An arginine projecting from a helix, with an isoleucine and a methionine one turn further along, marked the site studied here on HicA, the toxin of a Bradyrhizobium toxin-antitoxin system. The binder was a nanobody. All structures and binding outcomes were computational predictions, and none was measured experimentally.

Target sequence: MHKQKKPAAELEEIVKQRIGAGDFKVTVHRNPETGWHATIYGRQPAEVHRCQIMAETVVAELCQHYDLAD

Starting nanobody: QVQLQESGGGLVQAGGSLRLSCAVSGSLSGLLLLDWYRQAPGKQRELVASLESGGTAAYADSVKGRFTITRDNAKNTVYLQMNSLKPEDTAVYYCHAVKLDVRRPGSFLHYWGQGTQVTVSS

The two are predicted to dock like this:
């Protein structure tokens, strides 16, 4: 089945909204194995760590439905 | 469906210690993270410590080495041991939980306690 394509900014916003409030940025990158992945950046390593745990759950679900558009 | 109730706050001298407790009730199925946050007057709420369900803890740089987050599974209670307290630690401390939302895969449920005041005098 052909997955729906979404721009990086839209995927980043979805991931950020699902994680919730916090001082962090979501950046989506192309990944040869899964098509794309999300990386959390922020000033507080503990916040980045907890947000990355949550992001892995979100991306696993989103990758079933969406590919990264060019 | 999850309730969090903090206790153990109070007034303490700088250099002193205090232990906060967070009683967790309700369903713990799908629990992912247990956190302590704090908010000082005029500042944004900030993460203090985070404990993932597998037992790994992470700490804000400002409290690392002084604060310890732990969990007693038998009592369903999360603790924050605070040592070497400074006036800068004065804040309302909040317990927070994140659960997986089994009805909406890839989504989370968030639960907050009402907070407990910690005041560190110089």
């Amino acid at each position: 089945m052909h997955k729906q394509k979404k721009p990086a900014a839209e995927l980043e916003e979805i991931v950020k909204q699902r994680i919730g409030a916090g001082d962090f940025k979501v950046t989506v990158h192309r990944n040869p194995e899964t098509g794309w992945h999300a990386t959390i950046y922020g000033r507080q390593p503990a916040e980045v760590h907890r947000c990355q745990i949550m992001a892995e759950t979100v991306v696993a679900e989103l990758c079933q439905h969406y590919d990264l558009a060019d | 469906q999850v309730q969090l109730q903090e206790s153990g706050g109070g007034l303490v001298q700088a250099g002193g210690s205090l232990r906060l407790s967070c009683a967790v009730s309700g369903s713990l199925s799908g629990l992912l993270l247990l956190d302590w946050y704090r908010q000082a007057p005029g500042k944004q709420r900030e993460l203090v410590a985070s404990l993932e369900s597998g037992g790994t803890a992470a700490y804000a740089d400002s409290v690392k080495g002084r604060f310890t987050i732990t969990r007693d599974n038998a009592k369903n209670t999360v603790y924050l041991q605070m040592n070497s307290l400074k006036p800068e630690d004065t804040a309302v401390y909040y317990c927070h939980a994140v659960k997986l939302d089994v009805r909406r895969p890839g989504s989370f449920l968030h639960y907050w306690g009402q907070g407990t005041q910690v005041t560190v005098s110089s």

Numbering ran sequentially along each chain rather than by an antibody scheme. Initially, the target's Arg50 formed a salt bridge with the binder's Asp35 and a hydrogen bond with its Tyr37. From the binder's CDR3, Phe108 lay against target Arg18, Met54, Thr57 and Val58. Each mutant was made from, and compared with, the best design so far, termed the incumbent. All replacements were in the binder.

The CDR3 mutant P105E was expected to be a weaker binder than the starting design. Proline had rested against the target's Glu61. Glutamate kept that contact and hydrogen-bonded to target Gln64, but it brought two negative charges together, which probably outweighed the new bond.

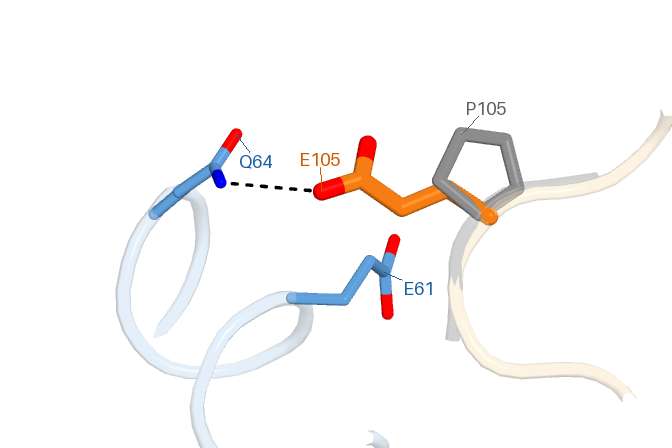
P105E near target Glu61 and Gln64, with the old side chain in gray, the new one in orange and target residues in blue. Each close-up shows one of several predicted models, with close polar atoms joined by dashes; only those that persist from model to model count as bonds in the text.

L32M, in CDR1, left predicted binding about the same. Leucine had packed against target Ile53, whereas the more flexible methionine only grazed Ile53, Met54 and Thr57. The starting design remained the incumbent.

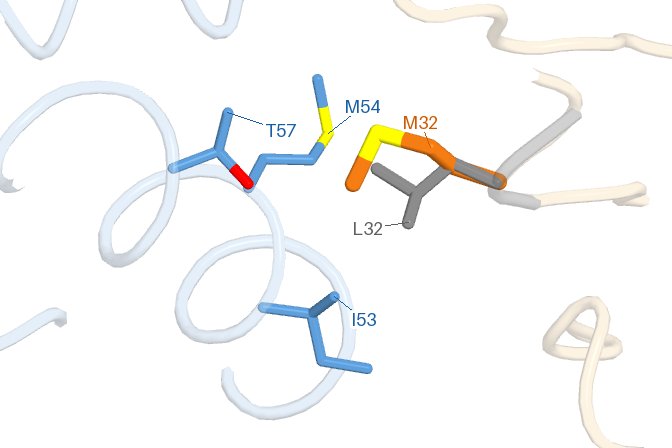
L32M beside target Ile53, Met54 and Thr57.

The double mutant L33F/S107H was expected to be a stronger binder and became the incumbent. In CDR1, phenylalanine kept leucine's contacts with target Arg50 and Met54 and also reached Ile53, from which binder Leu32 and Glu52 withdrew. In CDR3, serine had scarcely met target Arg18, but histidine lay against it and formed a hydrogen bond. Either replacement could have supplied the gain.

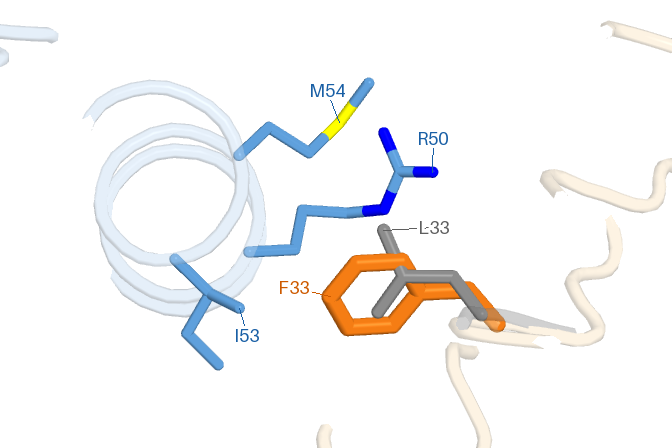
L33F with target Arg50, Ile53 and Met54.

With A58E in CDR2, no appreciable change in binding was expected. Glutamate retained alanine's contact with target Ala46 and extended to His49, but it formed no salt bridge or hydrogen bond, and it was not kept.

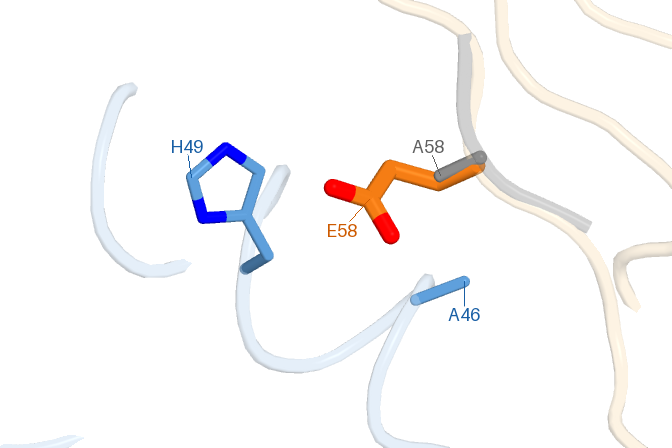
A58E next to target Ala46 and His49.

Combining L100R and G106D in CDR3 gave a mutant expected to be a weaker binder. Arg100 hydrogen-bonded to target Thr57, which leucine had only brushed, while binder Phe108 lost contact with that threonine. Asp106 exchanged glycine's backbone hydrogen bond to target Arg18 for a salt bridge, but also pressed against the like-charged Glu61. Repulsion was a plausible cost, although the two replacements were not separated.

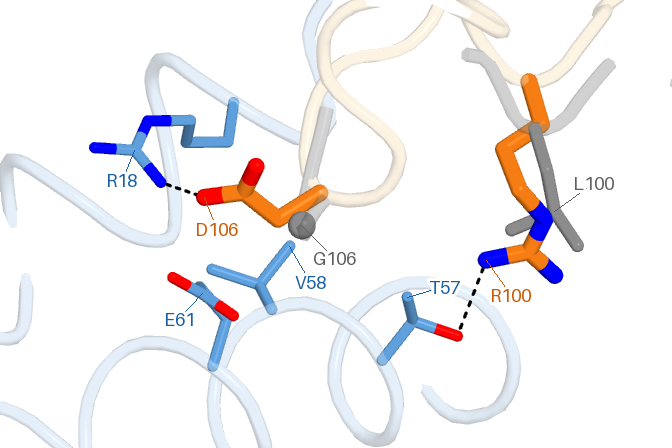
G106D and L100R among target Arg18, Thr57, Val58 and Glu61.

P105N was expected to bind about as well as the incumbent. Proline by now made only glancing contact with target Arg18 and Glu61, and the neutral asparagine settled against Glu61 without evident benefit.

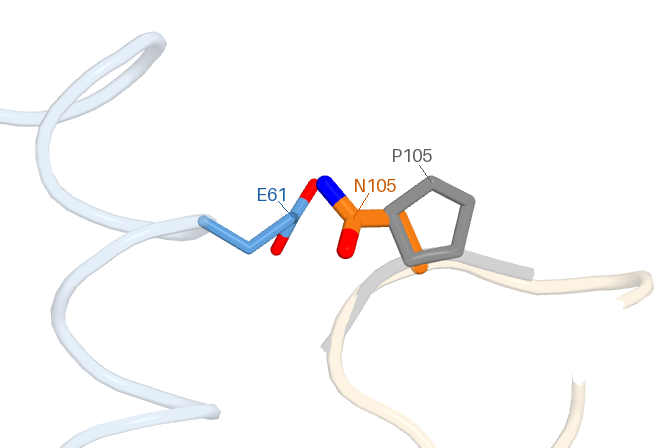
P105N beside target Glu61.

Predicted binding was likewise unchanged by P105R. Arginine replaced proline's marginal contacts with a hydrogen bond to target Gln64, but made no salt bridge with Glu61. Position 105 thus seemed tolerant of replacements other than the acidic one, and proline stayed.

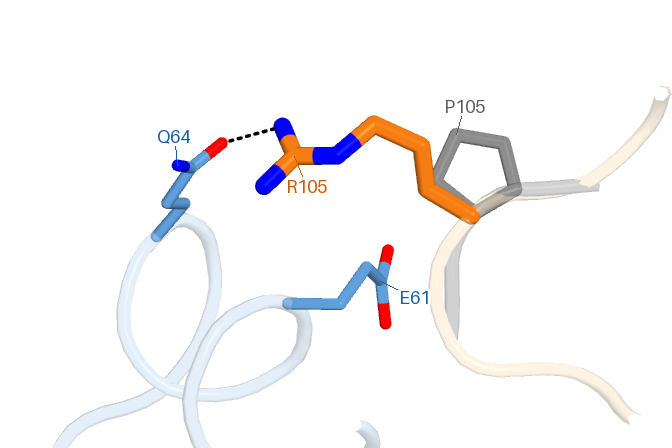
P105R near target Glu61 and Gln64.

The CDR3 pair V98H/F108Y was expected to be a much weaker binder. Valine had lightly touched target Arg50 and Met54, and phenylalanine had covered the patch around Met54 and Val58. The mutant could not be placed reliably on the target, so its contacts were unknown. Both replacements added bulk and polarity near a largely nonpolar surface, and either might have been responsible.

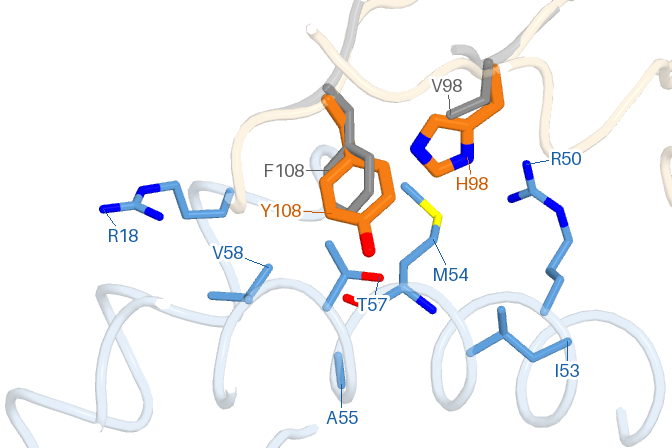
F108Y and V98H laid onto the incumbent's pose, with target residues including Arg18, Arg50, Met54, Thr57 and Val58.

S50I, in CDR2, was expected to yield a stronger binder and was carried forward. Serine had hardly reached the target's Arg50, whereas isoleucine packed against both that residue and Ala46. A branched hydrocarbon probably suited the alanine's methyl group and the aliphatic stem of the arginine. In the binder's framework, Leu47 lost contact with target Arg50, and Asp61 gained a backbone hydrogen bond to target Gln44.

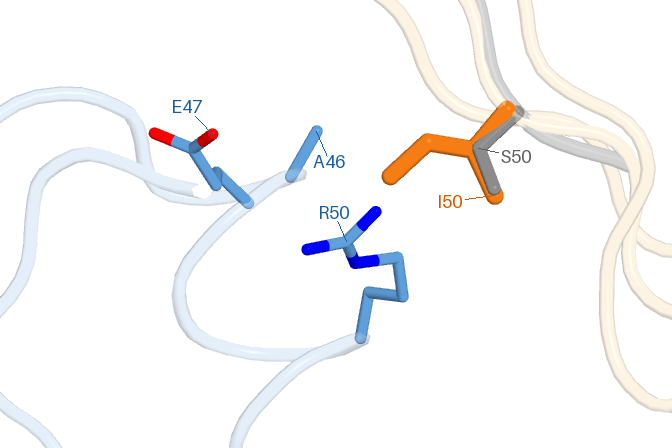
S50I with target Ala46, Glu47 and Arg50.

A weaker binder was expected from H107E. Glutamate still lay against target Arg18 and turned histidine's hydrogen bond into a salt bridge, so the contacts did not explain the loss. The ring may have fitted the arginine better, or the cost of desolvating a carboxylate may have exceeded the return.

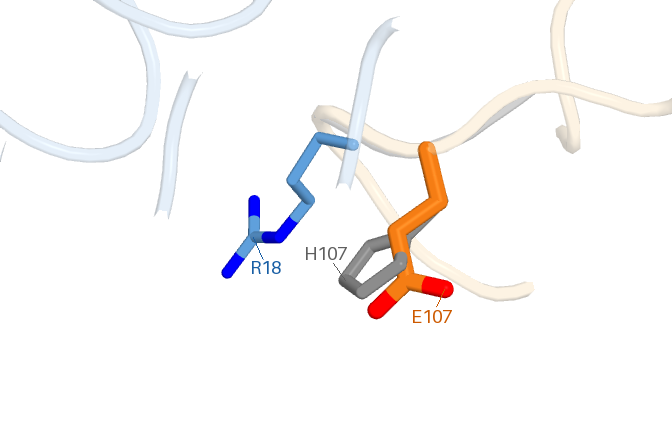
H107E beside target Arg18.

The mutant carrying A58P and V98W was expected to be a far weaker binder. Proline touched target Ala46 as alanine had. Tryptophan added target Arg50 to valine's contact with Met54, but binder Phe33 lost Met54, and the bond from binder Asp61 to Gln44 disappeared. Crowding by the large indole was plausible, though proline could also have strained CDR2.

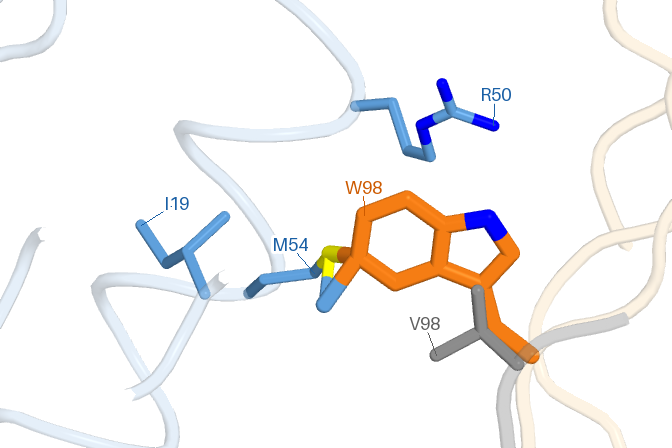
V98W among target Ile19, Arg50 and Met54.

On its own, F108H was expected to make a weaker binder. Phenylalanine had spanned target Arg18, Ile19, Met54, Thr57 and Val58; histidine packed only against Met54 and hydrogen-bonded to Thr57. The salt bridge between binder Asp35 and target Arg50 was also lost. The smaller, polar ring apparently covered this hydrophobic patch poorly and unsettled the wider interface.

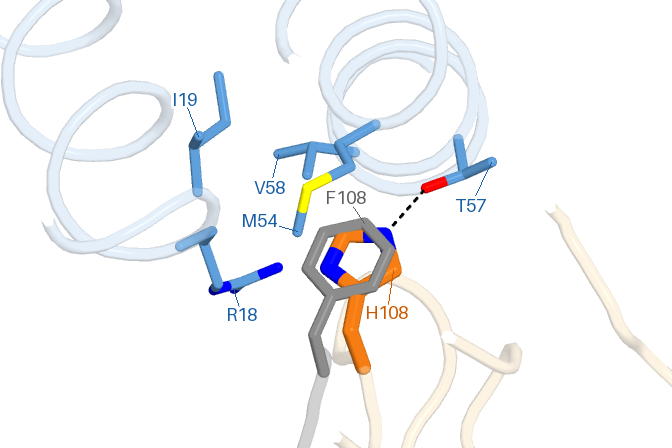
F108H with target Arg18, Ile19, Met54, Thr57 and Val58.

H96Y, at the base of CDR3, was expected to be a stronger binder and took over as the incumbent. Histidine had only skimmed target Ala21 and Arg50, while the longer tyrosine rested against Ala21, in a target loop. Binder His110 moved its hydrogen bond from the backbone of Ile19 to that of Arg18, and Phe108 left Ile19. A closer fit to the loop probably accounted for the gain.

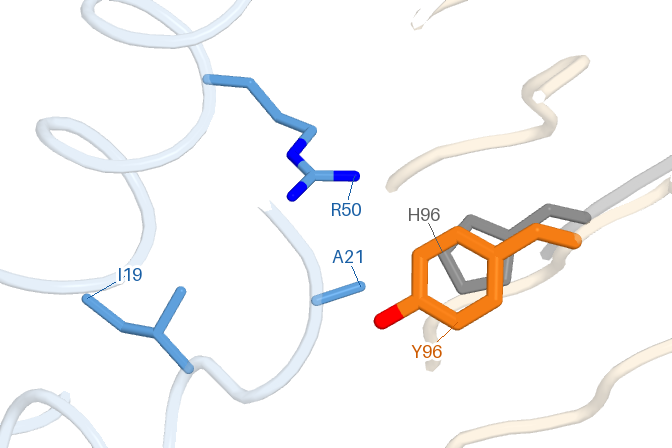
H96Y near target Ile19, Ala21 and Arg50.

For I50K, the expectation was a much weaker binder. Lysine touched target Ala46 and Arg50 just as isoleucine had, so the contacts alone showed no defect. Its positive charge, however, was probably unwelcome in a packed position next to the arginine.

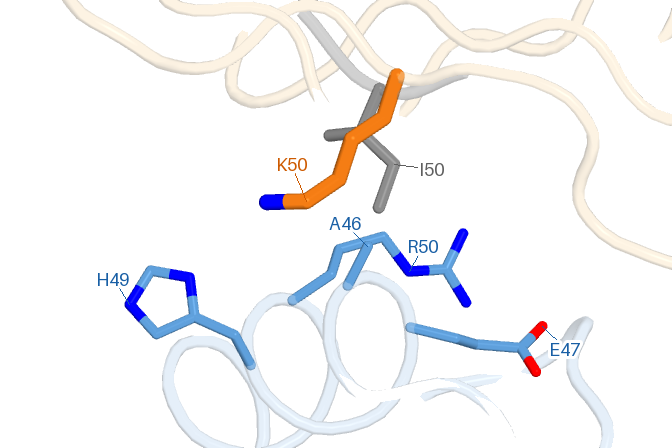
I50K among target Ala46, Glu47, His49 and Arg50.

G106Y was expected to produce a far weaker binder. Tyrosine preserved glycine's backbone hydrogen bond to target Arg18, packed against Thr57, Ala60 and Glu61, and hydrogen-bonded to Gln64. The neighboring binder His107, however, lost its hydrogen bond to Arg18. Together with the earlier aspartate mutant, this suggested that the loop needed glycine's small size or backbone freedom.

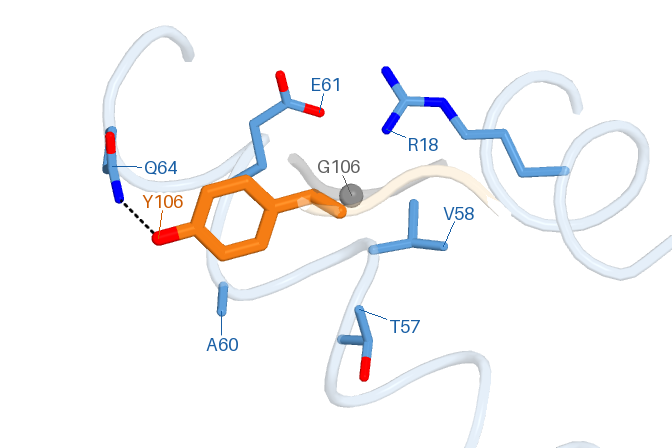
G106Y with target Arg18, Thr57, Ala60, Glu61 and Gln64.

The CDR1 mutant D35G was expected to be a much weaker binder. Aspartate had formed the salt bridge with target Arg50, and glycine made no stable contact. Binder Ile50, Asp61 and Tyr96 also lost their respective contacts with Ala46, Gln44 and Ala21, suggesting that the charge pair held much of the interface in register.

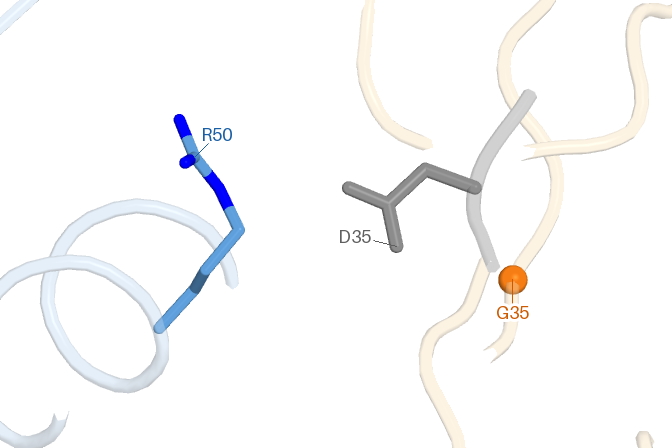
D35G opposite target Arg50.

With V98L, too, a far weaker binder was expected. Leucine met target Met54 as valine had, but binder Phe33 lost that methionine, as it had in the tryptophan mutant. Binder Tyr96 gained a hydrogen bond to Arg50, while the bonds from Tyr37 to target Glu47 and from Asp61 to Gln44 broke. Even one extra carbon appeared to overfill this position.

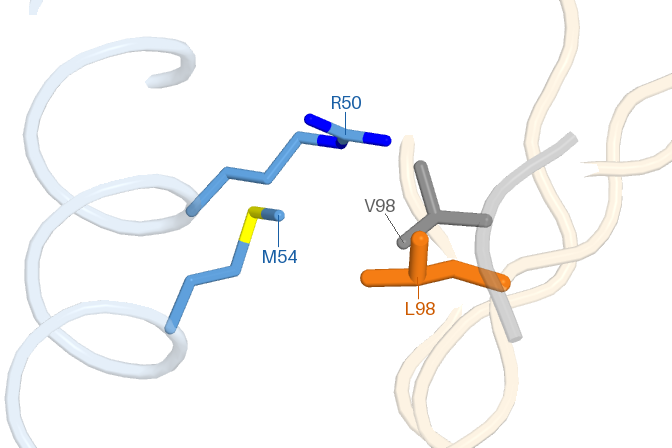
V98L beside target Arg50 and Met54.

Together, Y96H and H107G were expected to give a much weaker binder. His96 only grazed target Ala21, where tyrosine had packed, and Gly107 gave up histidine's packing and hydrogen bond with Arg18. Binder Arg104 also approached the like-charged Arg18. Reversing H96Y presumably cost something, but the share due to glycine was not isolated.

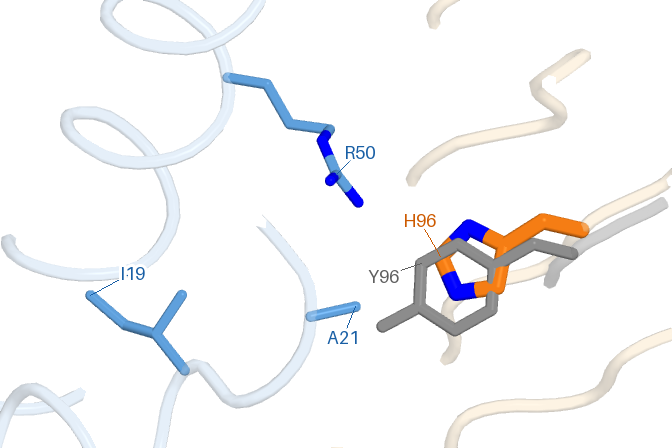
Y96H near target Ile19, Ala21 and Arg50.

The reversion F33L was expected to be a weaker binder. Phenylalanine had bridged target Arg50, Ile53 and Met54, whereas leucine held only Met54. Binder Leu32 and Glu52 returned to Ile53, evidently without compensating. This supported a contribution from Phe33 itself to the earlier gain with L33F/S107H.

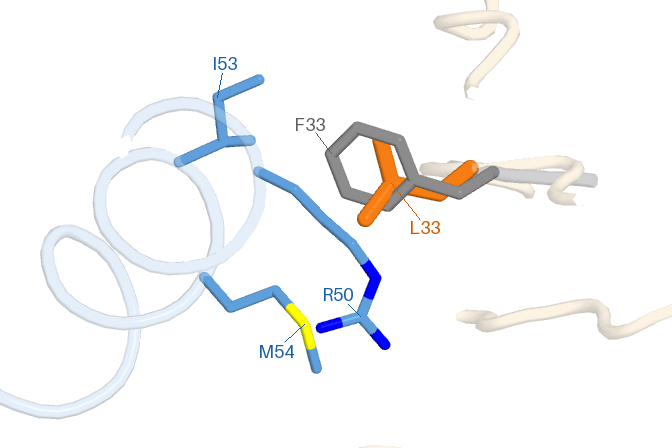
F33L with target Arg50, Ile53 and Met54.

The best design overall carried L33F, S50I, H96Y and S107H. It was expected to be a much stronger binder than the starting nanobody, and its interface was modeled with confidence.

Final nanobody: QVQLQESGGGLVQAGGSLRLSCAVSGSLSGLLFLDWYRQAPGKQRELVAILESGGTAAYADSVKGRFTITRDNAKNTVYLQMNSLKPEDTAVYYCYAVKLDVRRPGHFLHYWGQGTQVTVSS

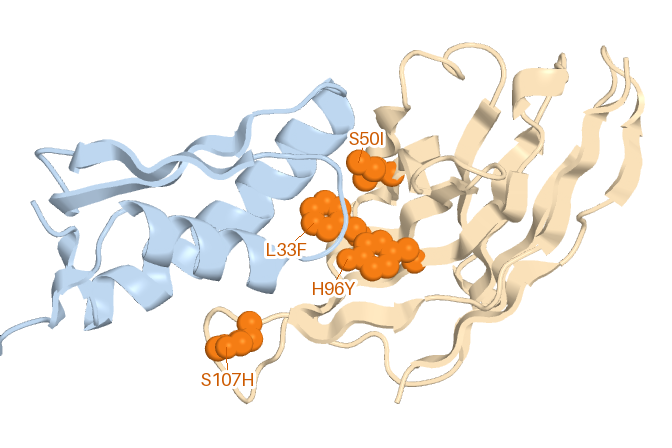
The final complex, with the target in pale blue, the binder in pale orange and the side chains that differ from the start as orange spheres.

The predictions favored a binder that enclosed the target's Arg50, with Asp35 supplying a counter-charge, Tyr37 a hydrogen bond, and Phe33 and Ile50 nonpolar packing. The target surface around Ile53, Met54 and Val58 was best served by phenylalanines at binder positions 33 and 108 and a compact valine at 98. Across the site, the models preferred Tyr96 against target Ala21, and Gly106 and His107 against target Arg18. Binder positions 32, 58 and 105 offered no gain with the residues tried.

The predictions disfavored acidic side chains near target Glu61, lysine beside target Arg50, extra bulk at binder positions 98 and 106, and a more polar ring at 108. They also disfavored glutamate at 107 despite its salt bridge. Predicted improvements came with neutral side chains that extended packing while preserving the charge pair at Arg50.